Researcher: The target is an organic solvent tolerance-like N-terminal domain-containing protein from Entotheonella, or possibly one domain of it.

Target sequence: MTFDRQTQTFLFQERVRVRRCDMTILCDRLRVFNDSAGQHVERLLFTGNVRMEQGARRVTAERAEYFDAEQKLILTGNPKAWDIEEQNELTGEEIVVFLEEDKMFVKQAHVRFHPRQQPSESP

Starting nanobody: QVQLQESGGGLVQAGGSLRLSCAASGGTISRYSMAWFRQAPGKAREFAAGILKIGDITDYEDSVKGRFTISRDNAKNTMYLQMNSLKPEDTAVYYCAATTKTSFFALYNINSQDYWGKGTQVTVSS

Structure prediction before any mutation:
């Protein structure tokens, strides 16, 4: 873990793992942004091979951003979502997860059907 | 409100392992960022390992990184410190601490902690 004085952020690299309830996010890099007083985290930026796991749900992306005030996670950079027991894959430009409501929305969504997924082969 | 109680300390040979526990009562540990601090004989109490409330993100003092692992079990309301490859310089009283703040700046800062345990002695012999 490294503190970046120019951005006033903490940087974690290599095999980053973040957990919230039944959700786990894996990535190559995590940047932590604090409030101006340095007391609370305002935002997390996940980059590099981002993978989210929650129960049977899987999401991959190049980037994810967590916003503490909204309790919201936004995944971008070829985001893909599926269930490991299902045969379809949902893609789009952006996936938004509202963590308090446990709801997921996909902007400009496309469904890709994979008839041989058992378990899911993932992208 | 929250009471923290450490256990699992003791005497161990260099190269050995110990697992410390910090049991909480009067509150739920998932609402806190938590840390282990240690105080070697004749030295100030210093940060050893911490786990943020947000995302269970962990960090370690450089001298223990790769040897110590902090974790917590919210169902048991208990935080743990797994200490492997122990060295004589790890000899200290280990304290668990908790804060409602969510940043690493607050977690590292001894003065930002809202609750403290009473400490458990770890002694590593040569």
């Amino acid at each position: 873990m490294t503190f970046d004085r120019q951005t006033q952020t903490f940087l974690f690299q290599e095999r980053v793992r973040v957990r919230r309830c039944d959700m786990t996010i894996l990535c190559d890099r995590l940047r932590v942004f604090n409030d101006s007083a340095g007391q609370h985290v305002e935002r997390l930026l996940f980059t590099g091979n981002v993978r989210m796991e929650q129960g049977a749900r899987r999401v991959t992306a190049e980037r994810a951003e967590y916003f503490d005030a909204e309790q919201k996670l936004i995944l971008t950079g070829n985001p893909k979502a599926w269930d490991i027991e299902e045969q379809n894959e949902l893609t789009g430009e952006e996936i938004v997860v509202f963590l308090e409501e446990d709801k997921m929305f996909v902007k400009q969504a496309h469904v890709r059907f994979h008839p041989r997924q058992q378990p899911s082969e993932s992208p | 409100q929250v009471q923290l109680q450490e256990s699992g300390g003791g005497l161990v040979q260099a190269g050995g392992s110990l697992r410390l526990s910090c049991a909480a009562s009067g509150g739920t540990i998932s609402r806190y960022s938590m840390a282990w601090f240690r105080q070697a004989p004749g030295k100030a109490r210093e940060f050893a390992a911490g786990i943020l409330k947000i995302g269970d993100i962990t960090d370690y003092e450089d001298s223990v990184k790769g040897r110590f692992t902090i974790s917590r079990d919210n169902a048991k309301n208990t935080m743990y410190l797994q200490m492997n490859s122990l060295k004589p310089e790890d000899t200290a009283v280990y304290y668990c601490a908790a804060t409602t703040k969510t940043s690493f700046f607050a977690l590292y800062n001894i003065n930002s902690q809202d609750y403290w345990g009473k400490g458990t002695q770890v002694t590593v012999s040569s």

With each chain numbered sequentially, how does the binder sit?

Modeller: All structures and binding changes here are computed, not measured. In CDR2, the binder's Ile57 rests on the target's Phe12, Val18, Leu30 and Leu44, while Gly55 pairs backbones with the target's Arg19. In CDR3, Phe104, Phe105 and Tyr108 cover an aromatic patch around the target's Phe10, and Lys101, Thr102 and Ser103 hold the target's Gly38–Val41 loop.

Researcher: Take Ser103→Leu + Phe105→Ser + Tyr108→Trp. Ser103 hydrogen-bonds to that loop, Phe105 lies on the target's Phe3 and Phe10, and Tyr108 on its Met1 and Phe10. Is predicted binding stronger or weaker?

Modeller: Much weaker, with no reliable pose. Losing both a bonding hydroxyl and a packing ring could be responsible.

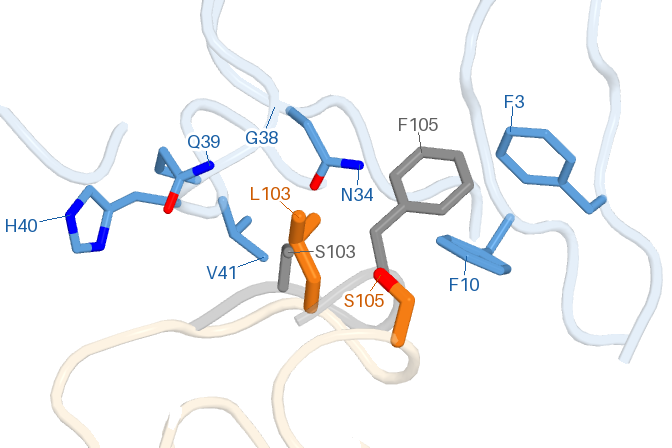
Ser103→Leu and Phe105→Ser near the target's Phe3, Phe10 and Gln39, with old side chains gray, new ones orange and target residues blue. In every panel, a dashed line is a polar contact in that particular model; the discussion ignores those that don't recur across predictions.

Researcher: In Thr58→Trp + Thr102→Ile + Phe104→Asn, Thr58 only grazes the target's Phe12, Thr102 hydrogen-bonds to its Gln39, His40 and Val41, and Phe104 covers its Phe10 and Phe12. Is that bad news for binding?

Modeller: Yes, predicted binding suffers badly, and the placement is uncertain. Isoleucine has no hydroxyl to offer the loop, and polar asparagine probably suits the aromatic patch poorly.

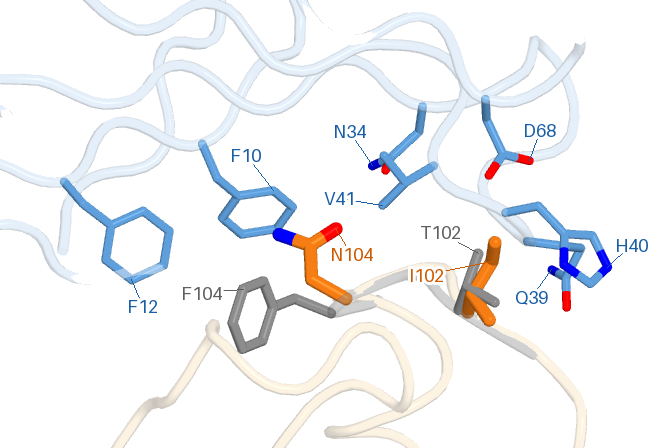
Thr102→Ile and Phe104→Asn, laid onto the earlier pose, near the target's Phe10, Phe12 and His40.

Researcher: Consider Ile54→Leu + Gly55→Gln + Ile57→Phe. Ile54 brushes the target's Leu44, Tyr66 and Asp68, Gly55 bonds to its Arg19, and Ile57 fills the Phe12–Leu44 patch. Does the binder get stickier?

Modeller: No, far less sticky in the prediction, with no dependable pose. A ring at 57 might crowd the patch, but any of these mutations could be the cause.

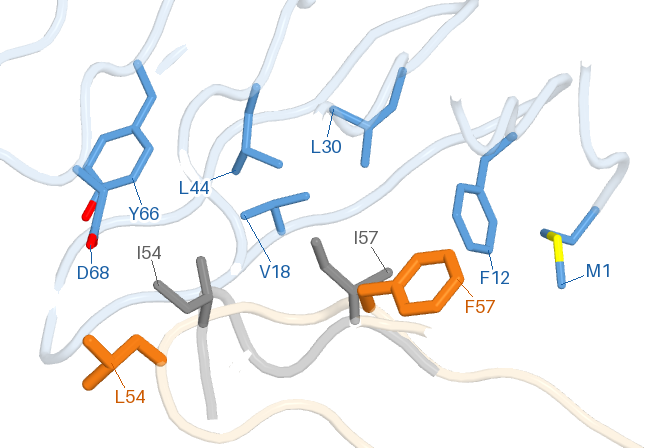
Ile57→Phe and Ile54→Leu, laid onto the earlier pose, near the target's Phe12, Leu30 and Leu44.

Researcher: Phe104→Leu replaces the ring lying against the target's Phe10 and Phe12. Does that improve or worsen binding?

Modeller: It improves predicted binding, and this becomes the working design. Leu104 keeps the same partners, so the contacts alone don't explain the gain. A smaller, flexible hydrophobic side chain may settle more easily against those rings.

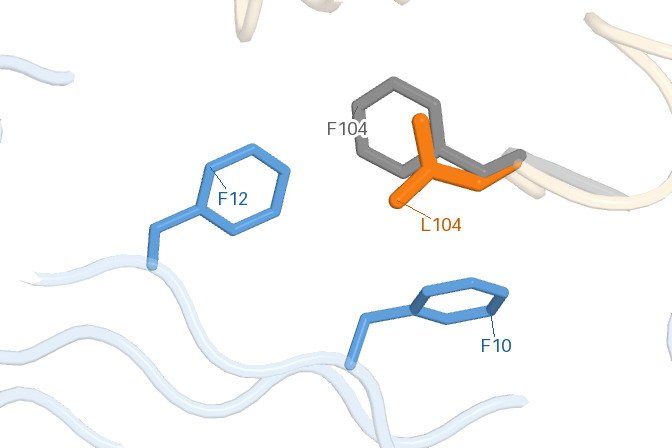
Phe104→Leu beside the target's Phe10 and Phe12.

Researcher: Suppose Ser103→Thr is present. The serine bonds to the backbone of the target's Gly38 and Gln39 and leans on Gln39 and His40. Is the binder poorer?

Modeller: Yes, it is predicted to be much poorer, and no clear pose emerges. Threonine keeps the hydroxyl, but its added methyl may disturb the loop contact in this setting.

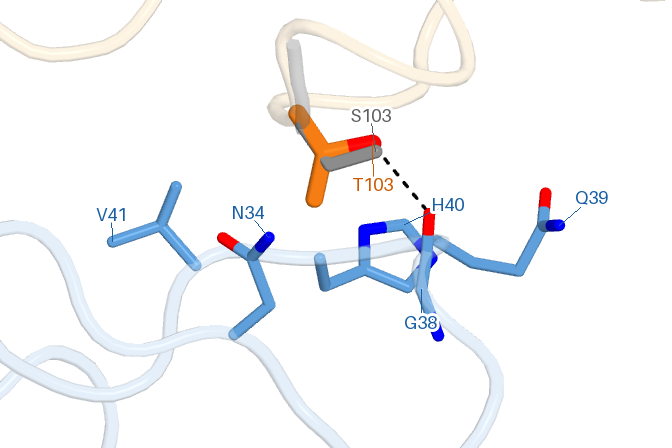
Ser103→Thr beside the target's Gly38, Gln39 and His40.

Researcher: In the working design, Ile54 rests on the target's Val41. With Ile54→Leu alone, stronger or weaker?

Modeller: Far weaker, as computed. Leu54 keeps Val41 and reaches the target's Leu44 and Tyr66, so lost contacts are not the explanation. Isoleucine's branching close to the backbone may help shape CDR2.

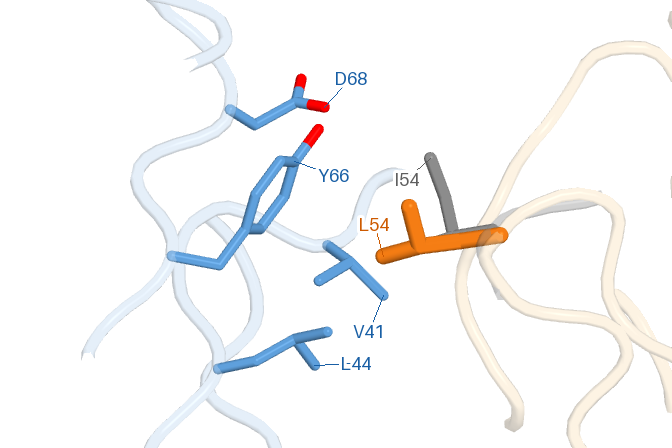
Ile54→Leu among the target's Val41, Leu44 and Tyr66.

Researcher: Thr102 bonds to the backbone of the target's Gln39 and Val41, Ser103 to Gly38 and Gln39, and Ala106 skims Gly38 and Gln39. Is Thr102→Asp + Ser103→Thr + Ala106→Lys bad news?

Modeller: Yes, predicted binding falls steeply and the pose is unresolved. Ser103→Thr is already costly in this background, so the new charges need not be the cause.

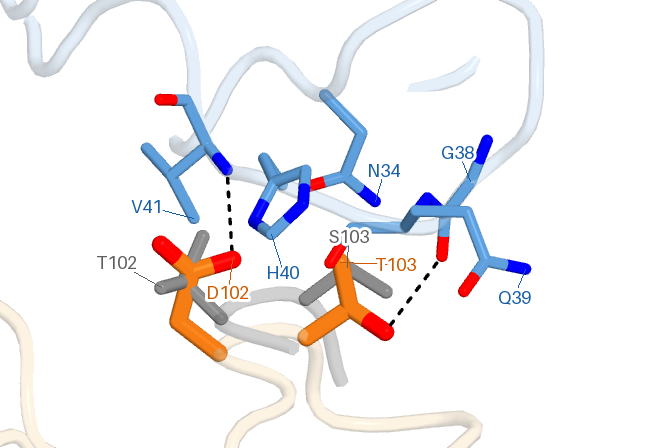
Ser103→Thr and Thr102→Asp along the target's Gly38, Gln39, His40 and Val41.

Researcher: Asp59 touches the target's Met1, Phe105 its Phe3 and Phe10, and Tyr108 its Phe10. Does Asp59→Leu + Phe105→Gln + Tyr108→Asp make the binder stickier?

Modeller: No, it is modelled as much less sticky. Leu59 stays on Met1. Gln105 keeps Phe10 and hydrogen-bonds to the target's Asn34 but loses Phe3, while Asp108 has no lasting contact. The new bond probably cannot repay the lost aromatic packing.

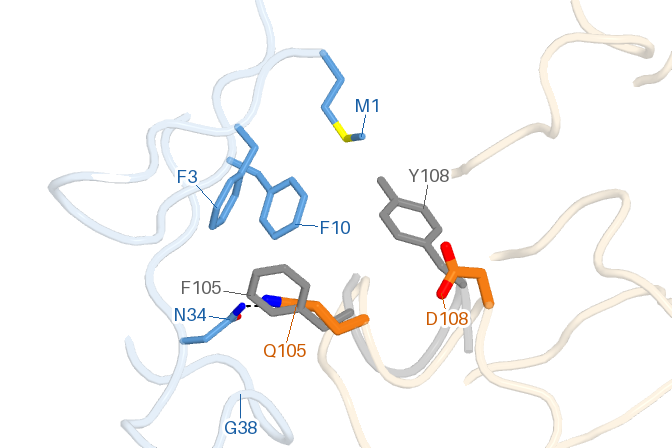
Phe105→Gln and Tyr108→Asp near the target's Phe3, Phe10 and Asn34.

Researcher: Asp56 lightly touches the target's Arg19, with Asp59 on its Met1 and Tyr108 on its Phe10. Does Asp56→Glu + Asp59→Phe + Tyr108→Ser improve or worsen binding?

Modeller: It greatly worsens predicted binding. Glu56 forms a salt bridge with Arg19, and Ile54 gains the target's Tyr66. But Phe59 scarcely reaches Met1, Ser108 loses steady contact, and Leu104 trades the target's Phe12 for Met1. Poorer coverage of the aromatic patch may outweigh the charge pairing.

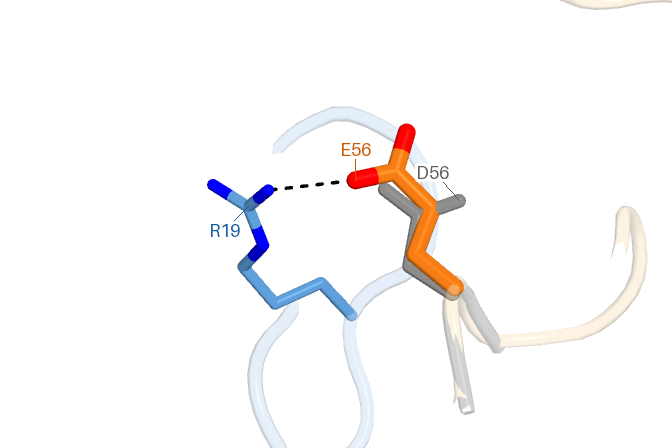
Asp56→Glu beside the target's Arg19.

Researcher: Suppose we have Ile54→Leu + Ile57→Leu + Leu104→Val. Ile54 meets the target's Val41, Ile57 its Phe12, Val18, Leu30 and Leu44, and Leu104 its Phe10 and Phe12. A poorer binder?

Modeller: Yes, far poorer by prediction, without a trustworthy pose. Everything stays hydrophobic, suggesting that shape matters. Ile54→Leu hurts on its own, though, so this says little about the others.

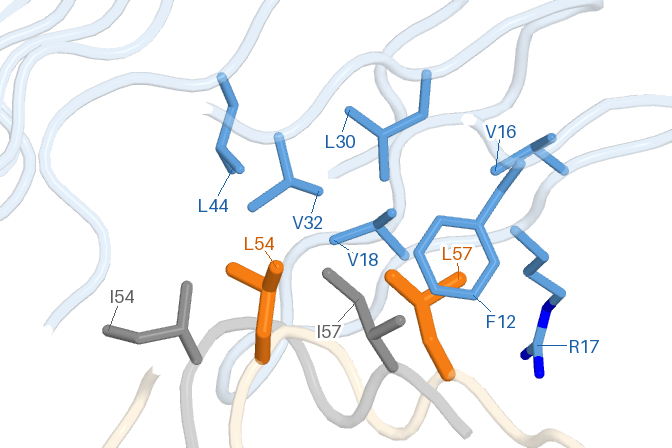
Ile57→Leu and Ile54→Leu near the target's Phe12, Val18, Leu30 and Leu44.

Researcher: Thr102→Asp alone changes the residue bonded to the backbone of the target's Gln39 and Val41. Stronger or weaker?

Modeller: Much weaker in the model, with no settled placement. Aspartate's side chain cannot donate a hydrogen bond as threonine's can, and its charge may be hard to accommodate in this arrangement.

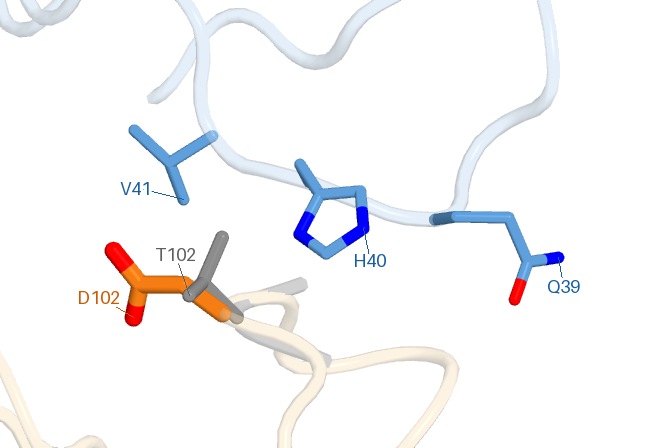
Thr102→Asp, laid onto the earlier pose, beside the target's Gln39, His40 and Val41.

Researcher: Gly55 has only its backbone bond to the target's Arg19, while Thr102 and Ser103 hydrogen-bond to the Gly38–Val41 loop. Is Gly55→Phe + Thr102→Asp + Ser103→Thr bad news?

Modeller: No, good news: predicted binding rises sharply, and the working design takes all three mutations. Phe55 keeps the backbone bond and nestles among the target's Val18, Arg20, Ile25, Leu44 and Tyr66. Asp102 rests on His40 and Val41, still bonding to Val41's backbone, and Thr103 lies against Gln39 and His40, but their bonds to Gly38 and Gln39 disappear.

Elsewhere, the binder's Ile54 gains Tyr66, Asp59 gains Phe12, and framework Arg72 hydrogen-bonds to Arg19. Lys101 leaves the loop and Tyr108 leaves Phe10. Since Asp102 and Thr103 each hurt alone, Phe55 plausibly supplies an anchor that makes them acceptable, though no design isolates it.

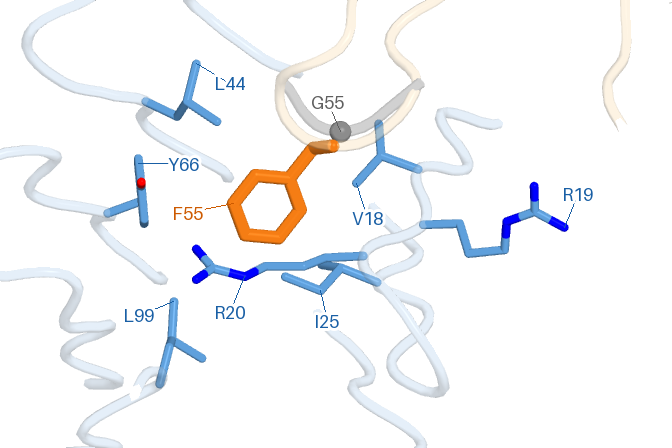
Gly55→Phe among the target's Val18, Arg19, Arg20, Ile25, Leu44 and Tyr66.

Researcher: With Phe55 in that pocket, Leu104 on the target's Phe10 and Phe12, and Tyr108 on its Met1, does Phe55→Leu + Leu104→Tyr + Tyr108→Leu make it stickier?

Modeller: No, it is expected to be far less sticky, and its position is doubtful. Leucine may underfill the pocket, or tyrosine may be too bulky at 104.

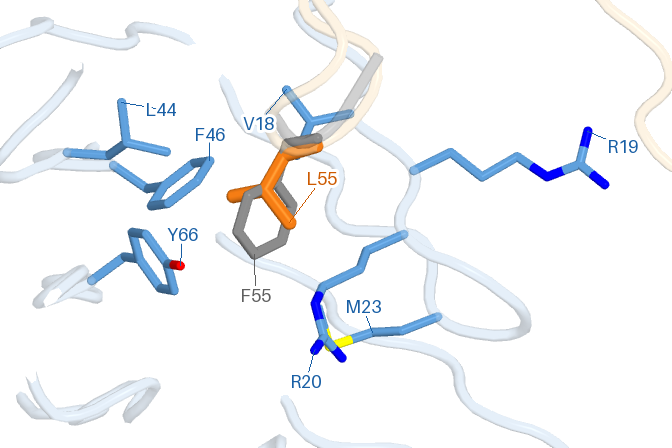
Phe55→Leu near the target's Val18, Arg20, Leu44 and Tyr66.

Researcher: Ile54 now meets the target's Val41, Leu44 and Tyr66 next to Phe55's pocket, and Thr103 meets its Gln39 and His40. Does Ile54→Phe + Phe55→Leu + Thr103→Tyr improve or worsen things?

Modeller: It worsens predicted binding considerably, leaving no convincing pose. A ring at 54 may not substitute for one at 55, and tyrosine could crowd the target's loop.

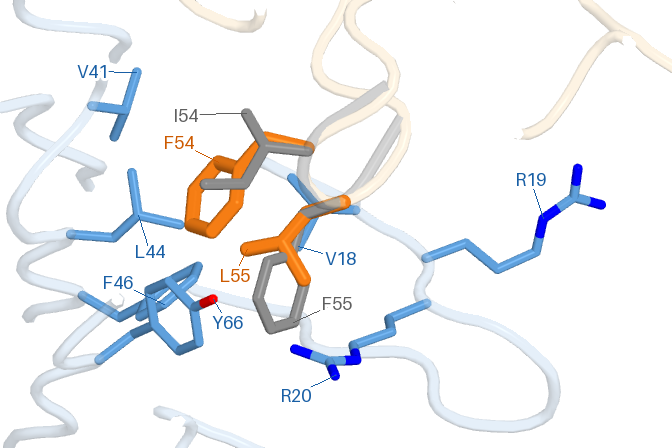
Phe55→Leu and Ile54→Phe, laid onto the earlier pose, near the target's Val18, Val41, Leu44 and Tyr66.

Researcher: Suppose Ile54→Met + Asp102→Ile + Leu104→Val. Ile54 contacts the target's Val41, Leu44 and Tyr66, Asp102 its His40 and Val41, and Leu104 its Phe10 and Phe12. Is the binder poorer?

Modeller: Yes, much poorer as computed, and it cannot be placed reliably. Isoleucine removes a polar group beside the loop and valine shortens the reach toward the rings, but their effects can't be separated from methionine's.

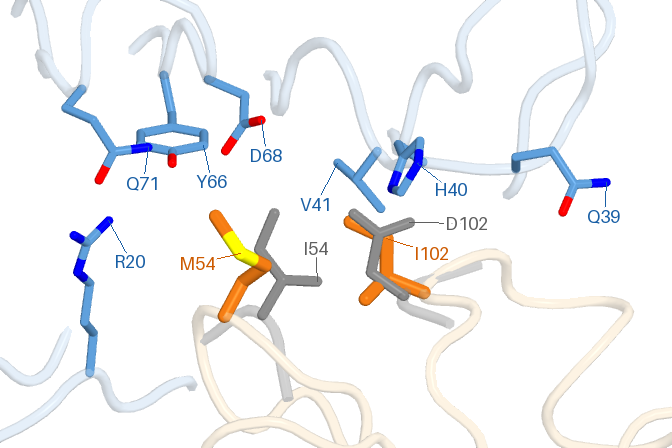
Ile54→Met and Asp102→Ile near the target's His40, Val41 and Tyr66.

Researcher: Asp56 now has a salt bridge and a backbone bond with the target's Arg19. Thr103 rests on its Gln39 and His40, and Leu104 on its Phe10 and Phe12. With Asp56→Asn + Thr103→Arg + Leu104→Ala, stronger or weaker?

Modeller: The prediction is far weaker, with an uncertain pose. Asparagine removes the charge, arginine adds bulk at the loop, and alanine gives up hydrophobic surface. Each could contribute.

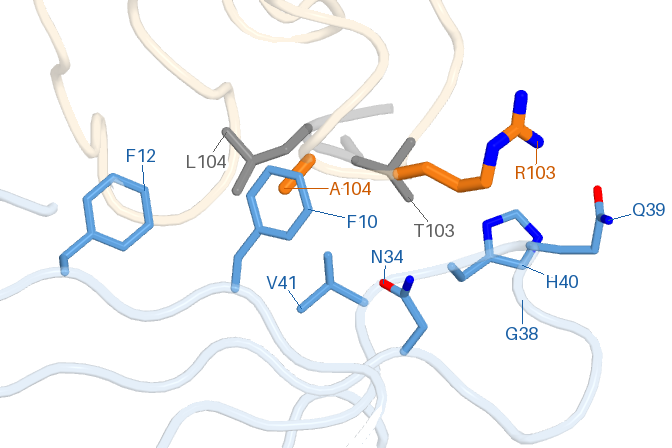
Thr103→Arg and Leu104→Ala near the target's Phe10, Phe12, Gln39 and His40.

Researcher: Asp59 lies against the target's Met1 and Phe12. Is Asp59→Met bad news?

Modeller: Yes, predicted binding suffers, so the working design stays. Met59 keeps Met1 but loses Phe12, which may explain the drop. Hydrophobic neighbours do not guarantee that a greasier side chain fits.

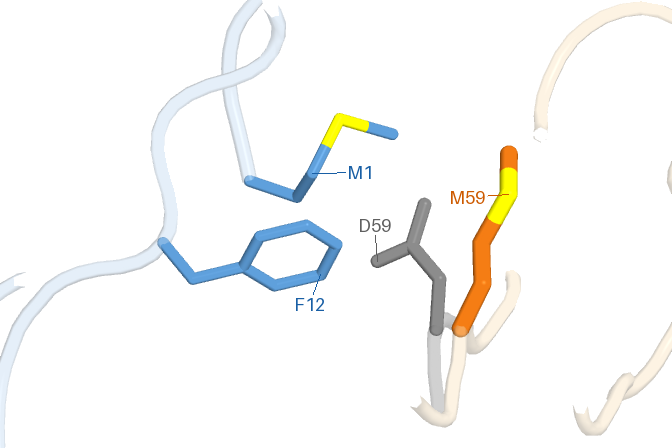
Asp59→Met beside the target's Met1 and Phe12.

Researcher: Which design is best overall?

Modeller: The one with Gly55→Phe + Thr102→Asp + Ser103→Thr + Phe104→Leu. It has a confidently modelled interface and is predicted to bind far better than the start.

Final sequence: QVQLQESGGGLVQAGGSLRLSCAASGGTISRYSMAWFRQAPGKAREFAAGILKIFDITDYEDSVKGRFTISRDNAKNTMYLQMNSLKPEDTAVYYCAATTKDTLFALYNINSQDYWGKGTQVTVSS

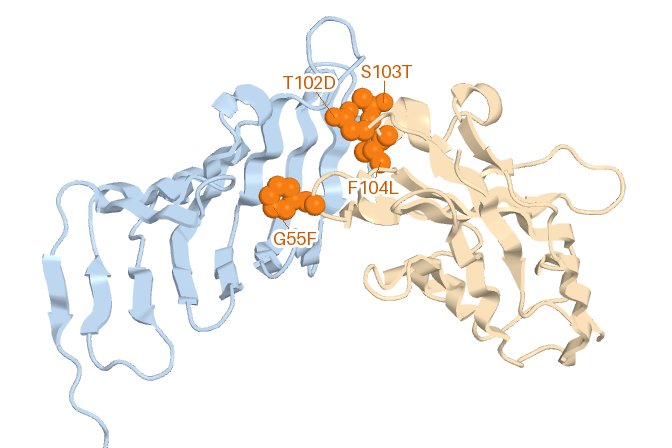
The whole final complex, with the target pale blue, the binder pale orange and side chains that differ from the start as orange spheres.

Researcher: What does this target want from a binder?

Modeller: The predictions favor well-fitted hydrophobic side chains on its strands. In CDR2, that means phenylalanine at 55 in the pocket by the target's Val18, Ile25 and Tyr66, with isoleucines at 54 and 57. Backbone pairing and Asp56's charge engage the target's Arg19, and aspartate is preferred to methionine at 59.

In CDR3, they favor leucine at 104 and phenylalanine at 105 against the target's Phe3, Phe10 and Phe12, with Tyr108 alongside. Small polar residues at 102 and 103 suit the target's loop: threonine and serine with Gly55, or aspartate and threonine together with Phe55.

They argue against leucine at 54, and against Asp102 or Thr103 introduced alone. Polar replacements over the aromatic patch and bulky ones at 103 also look best avoided, though that evidence comes only from combined mutations.